The starting design was a nanobody against a DUF1902 domain-containing protein from Streptomyces.

Target: MATTTYWTWIVECDEPGTGRRIASEGEVLAPLDATEQEIRQRLFPDLTAELQRRYGAGFQVEDLAPSCRFDRK

Starting design: QVQLQESGGGLVQPGGSLRLSCAASGRLSSGSYVSWFRQAPGKEREFVAVAGLRSDDTFYADSVQGRFTVSRDDAKNTVYLQMNSLKPEDTAVYYCAIAFPTSNILRVEYWGQGTQVTVSA

A model of the two together, with the target as the first chain:
């Protein structure tokens, strides 16, 4: 894997059922030619599973899309 | 939980060398990577290098290619960053972090606290 691009990401959304604000952030290394869409497609299933473990199985991957921002460094 | 501890930073003259250590406590999967980043005063954190724990996958930022080398000592659960031909522009706090593969990207987590490297003319 060529991992030569560095990205930060942030998700701010509401927890299903409670409405509590959730904020999560992190970093990825991605292939040189990666696009934001490709990174989202690869990250979101993993991040959704993580959030489901933490906040409940009602969390869905589409809950992330409008609230997630990526910044290529 | 994995905890990382950097060491080996210090003051060095231009052209000199330093070796940084990143010691891991806790379990690391064989598919994980160790990454190095740095942050100079007033600048954003930038990627320096990444290396696989059980593979020969190693990648460097252009600014350090040919001068910096990542190595590991599996018995000590430690990764090293050998920095040669140091320049004042290399002055920064250096961090290590674990990078976890997921769907052909690496998620970077478990950041260390950093070690200061100062290259003074």
């Amino acid at each position: 894997m060529a991992t030569t691009t560095y990205w930060t990401w942030i998700v701010e959304c509401d927890e299903p059922g409670t409405g509590r604000r959730i904020a999560s952030e992190g970093e990825v290394l991605a292939p040189l030619d990666a696009t934001e869409q490709e990174i989202r497609q690869r990250l979101f299933p993993d991040l959704t599973a993580e959030l489901q473990r933490r906040y409940g199985a009602g969390f869905q991957v589409e809950d992330l899309a409008p609230s997630c921002r990526f910044d290529r460094k | 939980q994995v905890q990382l501890q950097e060491s080996g930073g210090g003051l060095v003259q231009p052209g000199g060398s330093l070796r940084l250590s990143c010691a891991a406590s806790g379990r690391l999967s064989s598919g994980s990577y160790v990454s190095w980043f740095r942050q100079a005063p007033g600048k954003e954190r930038e990627f320096v290098a990444v290396a696989g724990l059980r593979s020969d996958d190693t990648f460097y930022a252009d600014s350090v290619q040919g001068r910096f080398t990542v190595s590991r000592d599996d018995a000590k659960n430690t990764v090293y960053l050998q920095m040669n031909s140091l320049k004042p522009e290399d002055t920064a706090v250096y961090y290590c972090a674990i990078a976890f593969p997921t769907s052909n990207i690496l998620r970077v987590e478990y950041w260390g606290q950093g070690t200061q490297v100062t290259v003074s003319a």

Residues are numbered sequentially along each chain, not by an antibody scheme. The binder's CDR3 lay along a target strand, with L106 and V108 making backbone hydrogen bonds to target L29 and E27, and also reached the helical face bearing target R42, D46 and E50. The binder's F37, F47 and V50 gathered around target L29, while F59 met the target's N-terminus. All structures and outcomes here were computed from models of the interface, not measured.

## Design 1: R107Y

The binder's R107, in CDR3, rested on target L43 and formed salt bridges with D46 and E50. Introduced into the starting design, R107Y produced a large loss in predicted binding. The variant could not be placed reliably on the target, probably because a neutral ring cannot pair with the helix's carboxylates as arginine does.

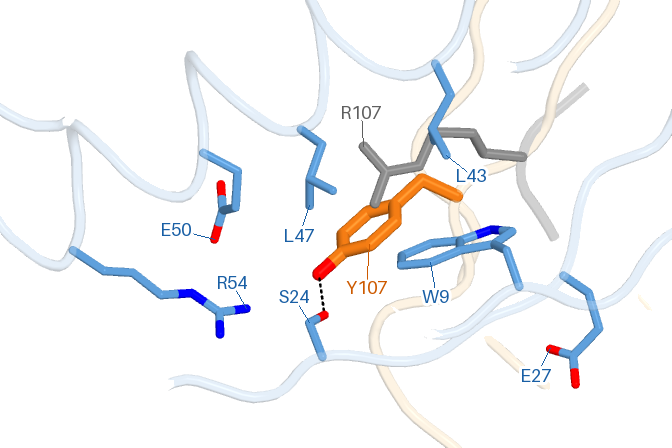
R107Y near target L43, L47 and E50, with the old side chain gray, the new one orange and target residues blue. The close-ups each come from a single predicted structure, whose polar contacts are dashed; some don't hold up in repeat predictions, and the text doesn't count them.

## Design 2: T102V

The binder's T102, in CDR3, only grazed target R42 and D46. The T102V variant was predicted to bind more strongly and became the running best. V102 packed against D46, and neighbouring S103 traded its backbone hydrogen bond to R42 for one through its side chain. Replacing a hydroxyl with a methyl keeps the branched shape and may have let the loop settle more snugly on the helix.

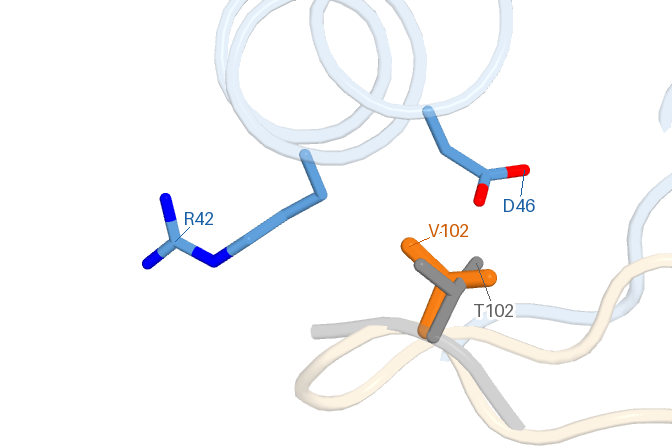
T102V with target R42 and D46.

## Design 3: S103R

The binder's S103 lay against target R42 and hydrogen-bonded to it. With S103R, the binder was expected to hold the target more loosely. R103 touched R42 and P45 but made no hydrogen bond, and the binder's W111 lost its bond to target E27. A bulky, positive side chain beside a target arginine probably unsettled the loop.

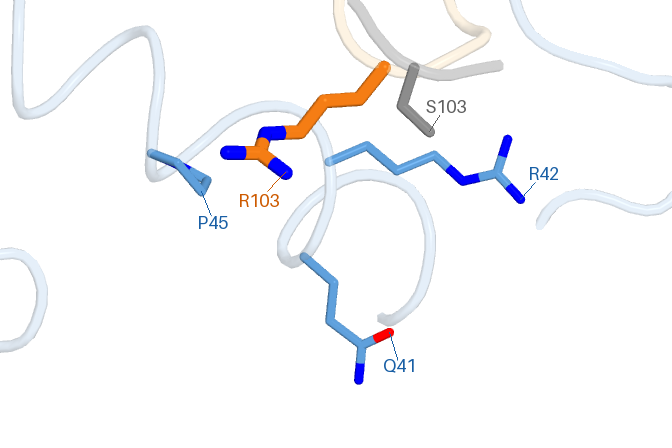
S103R with target Q41, R42 and P45.

## Design 4: V108A

The binder's V108 paired its backbone with target E27 and packed along E27, V28 and L29. Introduced into the running best, V108A caused a steep fall in predicted binding, leaving no dependable model of the complex. Alanine can make the same backbone bond, so the likely cost was valine's nonpolar bulk and its preference for an extended strand.

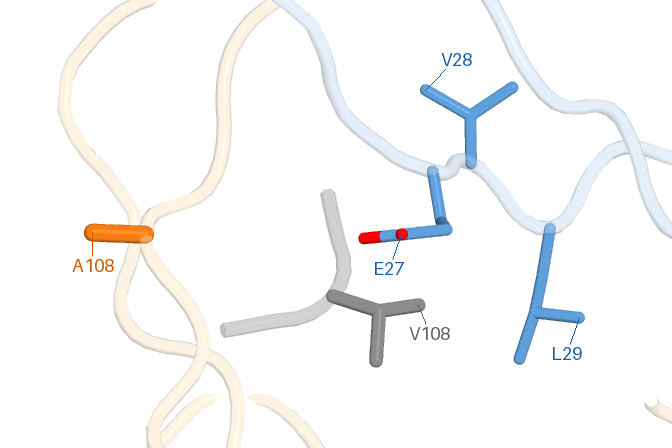
V108A overlaid on the earlier pose, with target E27, V28 and L29.

## Design 5: R107K

The binder's R107 still touched target L43 and bridged D46 and E50. The R107K variant was predicted to bind less strongly. K107 kept L43 and the salt bridge to D46 but lost E50, and the binder's I105 came off L43. Charge alone seemed insufficient: arginine's broad guanidinium group can span neighbouring carboxylates more readily than lysine's single amine.

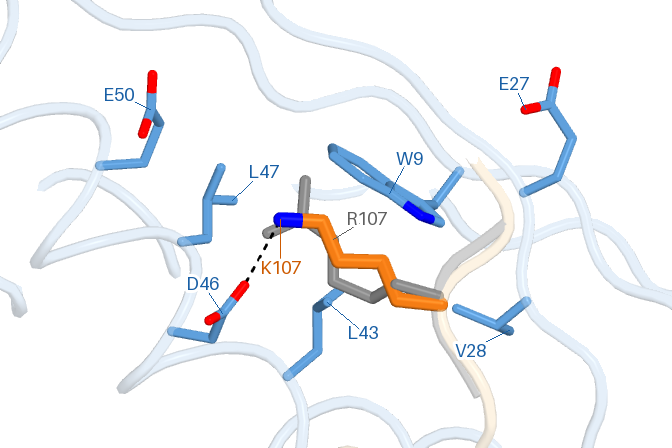
R107K with target L43, D46 and E50.

## Design 6: R107Y

Tyrosine again replaced the arginine that engaged target L43, D46 and E50, now alongside V102. With R107Y, the modelled binder held the target far more loosely than the running best did. Its placement was again uncertain, suggesting that V102 could not make up for the missing salt bridges.

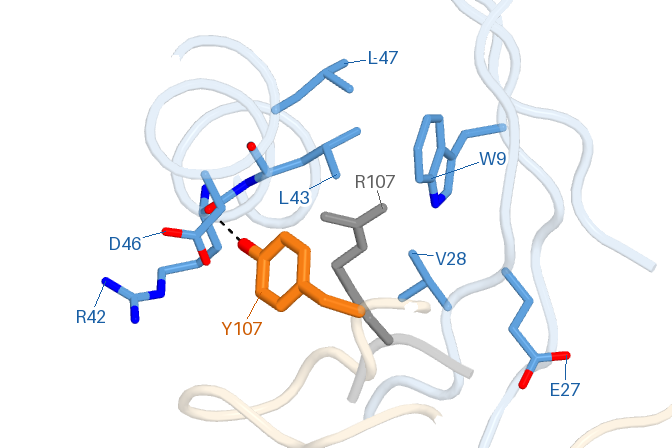
R107Y with target V28, L43, D46 and L47.

## Design 7: V50A

The binder's V50, in CDR2, packed against target L29. Introduced into the running best, V50A produced a loss in predicted binding. A50 made no lasting contact with the target, and the binder's F37 also left L29. The shorter side chain probably opened a gap in the hydrophobic cluster around that leucine.

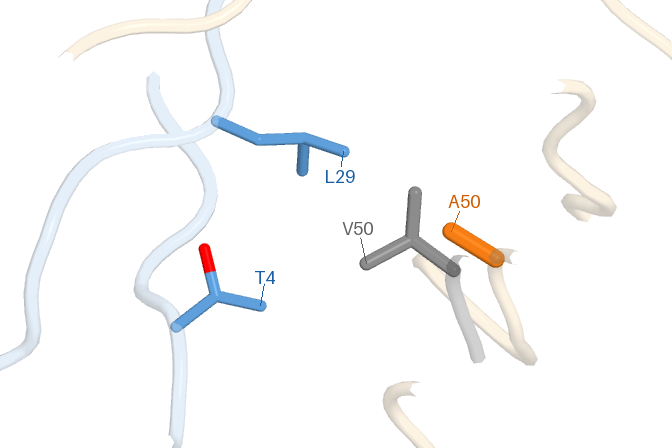
V50A with target T4 and L29.

## Design 8: E109R

The binder's E109, in CDR3, sat close to another negative charge, target E50. The E109R variant was predicted to bind more strongly and became the running best, carrying V102 with it. R109 formed a salt bridge with E50. Turning repulsion into attraction apparently outweighed some lost packing, including binder F37 on target L29 and binder R107 on target L43.

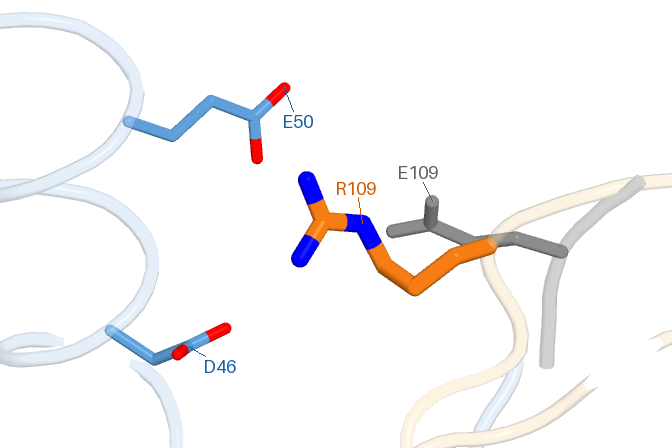
E109R with target D46 and E50.

## Design 9: N104T

The binder's N104, in CDR3, hydrogen-bonded to target E38 on the helix. Once N104T was made, the predicted grip was far looser, and no trustworthy pose emerged. Threonine is polar too, but it is shorter and branches near the backbone, so it may have missed E38 or distorted the loop.

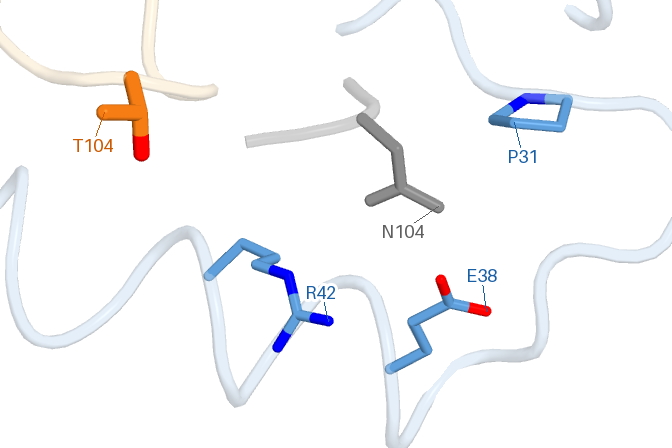
N104T overlaid on the earlier pose, with target P31, E38 and R42.

## Design 10: Y33R

The binder's Y33, in CDR1, had no persistent contact with the target. Introduced into the running best, Y33R produced a large loss in predicted binding, with no reliable pose. Target contacts do not explain this, though the ring may have supported the binder's own loops.

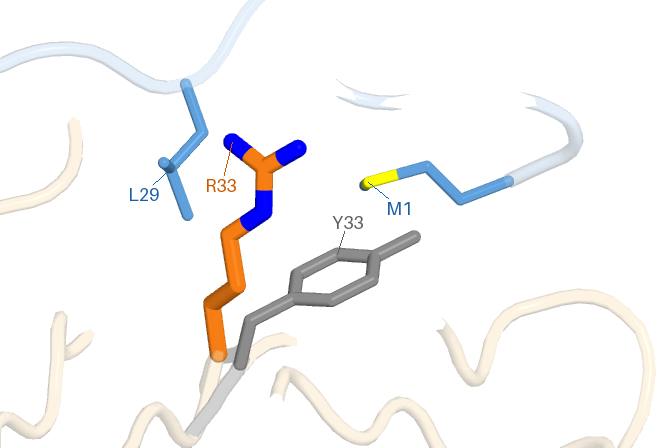
Y33R overlaid on the earlier pose, with target M1 and L29.

## Design 11: D57N

The binder's D57, in CDR2, just brushed target M1. The D57N variant was predicted to bind much less strongly and could not be positioned with confidence. So faint a contact hardly accounts for that. Since asparagine has nearly the same shape, the negative charge may have mattered.

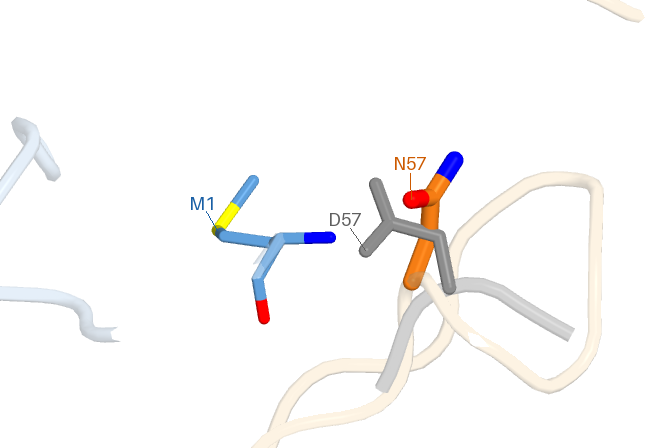
D57N overlaid on the earlier pose, with target M1.

## Design 12: N104Y

This substitution put an aromatic ring in place of the binder's amide that bonded to target E38. With N104Y, the binder was expected to hold the target far more loosely, and its pose was unresolved. With both threonine and tyrosine faring badly, the position seemed to need asparagine's particular size and hydrogen-bonding geometry.

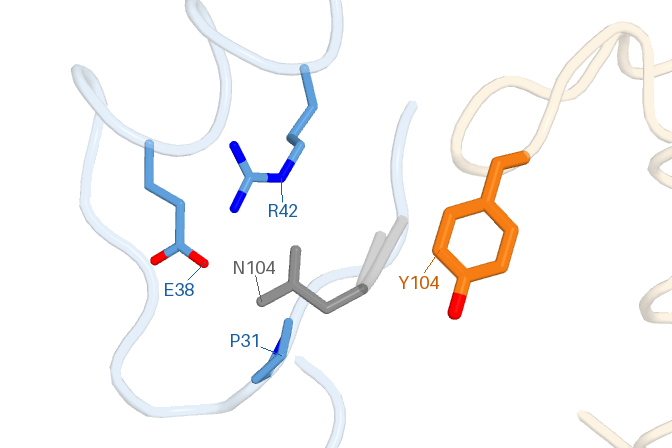
N104Y overlaid on the earlier pose, with target P31, E38 and R42.

## Design 13: S103D

The binder's S103 still touched and hydrogen-bonded to target R42. Introduced into the running best, S103D produced no net change in predicted binding and was not kept. D103 formed a salt bridge with R42, while the binder's F59 lost target T3 and T4, and F37 and F47 gained packing. These shifts, or the cost of taking charged groups out of water, may have cancelled any benefit.

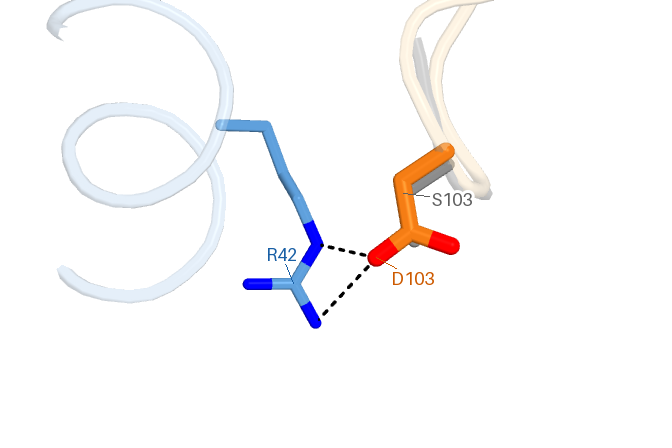
S103D with target R42.

## Design 14: R107K

In the running best, the binder's R107 now lay against target W9 and V28 while still bridging D46 and E50. The R107K variant was predicted to bind far less strongly, this time without a credible pose. Lysine presumably matched neither arginine's reach nor its flat packing surface, and having R109 nearby did not compensate.

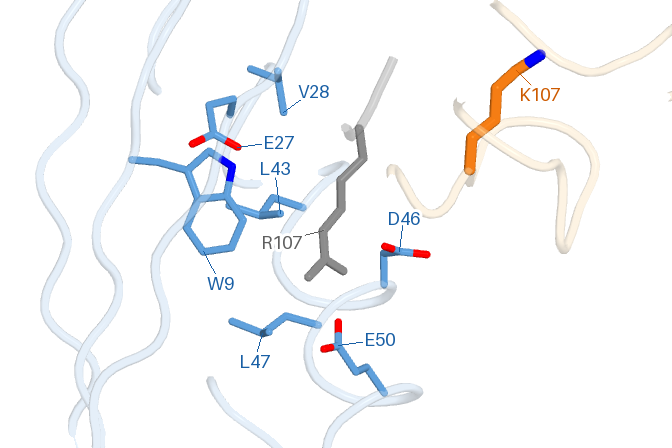
R107K overlaid on the earlier pose, with target W9, V28, D46 and E50.

## Design 15: S103I

Here isoleucine replaced the binder's serine that bonded to target R42. Once S103I was made, the computed hold on the target was far weaker, with no settled binding mode. A bulky, branched, nonpolar side chain probably fitted poorly against this charged stretch of helix.

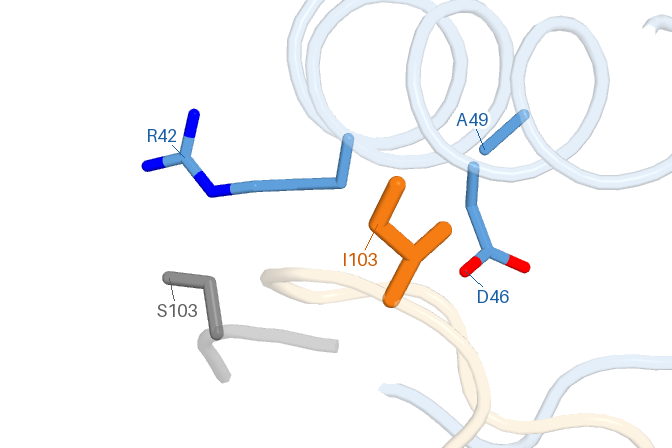
S103I overlaid on the earlier pose, with target R42, D46 and A49.

## Design 16: D57R

This substitution reversed the charge of the binder's D57, which only skimmed target M1. Introduced into the running best, D57R brought a large drop in predicted binding and left the pose uncertain. The contacts again offer little explanation, but both replacements removed a carboxylate that may help shape CDR2.

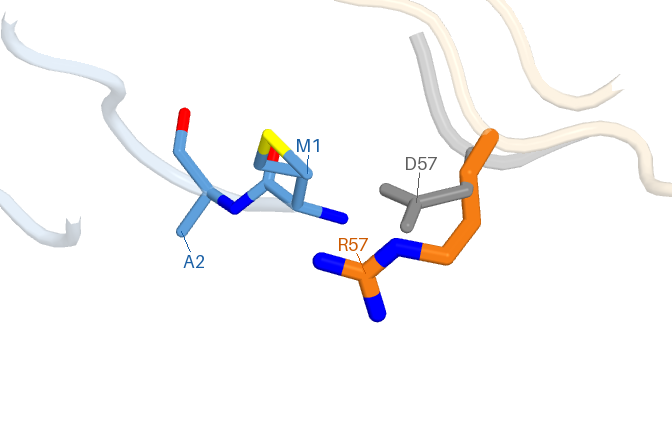
D57R overlaid on the earlier pose, with target M1 and A2.

## Design 17: S103G

Glycine removed the binder side chain that packed on and bonded to target R42. The S103G variant was predicted to bind about as strongly, and the running best stood. G103 made only glancing contact with R42, so the hydrogen bond appeared dispensable. Size seemed to matter more, since glycine, serine and aspartate were tolerated while isoleucine and arginine were not.

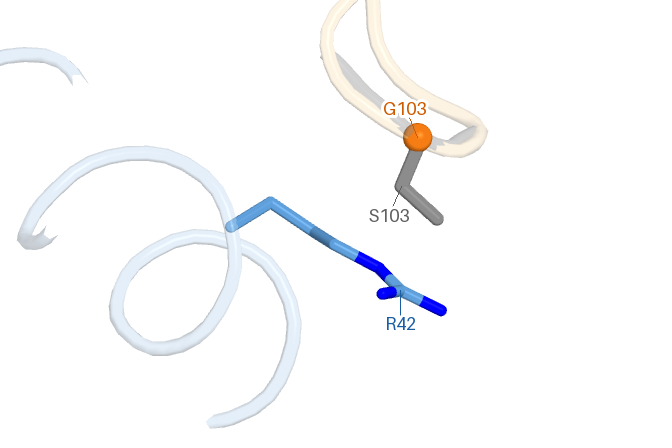
S103G with target R42.

## What the target wants

The best design was T102V+E109R, which had a confidently modelled interface and was predicted to bind far better than the starting design.

Final design: QVQLQESGGGLVQPGGSLRLSCAASGRLSSGSYVSWFRQAPGKEREFVAVAGLRSDDTFYADSVQGRFTVSRDDAKNTVYLQMNSLKPEDTAVYYCAIAFPVSNILRVRYWGQGTQVTVSA

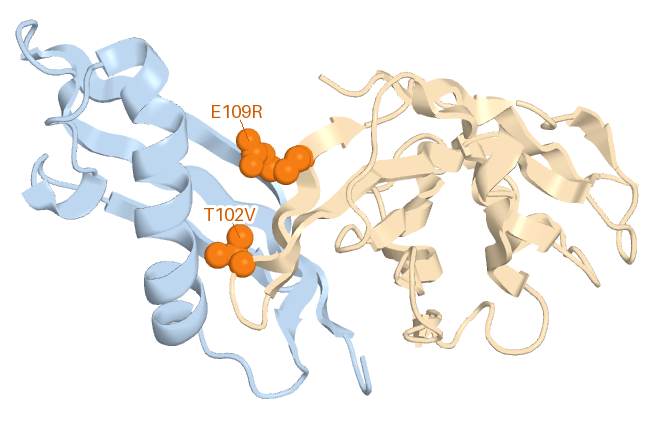
The whole final complex, with the target pale blue, the binder pale orange and the substituted side chains V102 and R109 as orange spheres.

The predictions favor a CDR3 that pairs with the target's strand while complementing the charges on its helix. Along the strand, the binder's L106 and V108 supply backbone hydrogen bonds, and valine is preferred over alanine at binder positions 108 and 50 for packing around target E27 to L29. Facing target D46 and E50, the models favor arginine at binder positions 107 and 109, with valine at 102 resting on D46. Binder position 104 is best left as asparagine for target E38, and 103 kept small beside target R42.

The predictions argue against a negative charge facing target E50, lysine or tyrosine at binder position 107, and bulk at 103. They also favor keeping the binder's Y33 and D57, whose replacement was costly even though they made little or no contact with the target.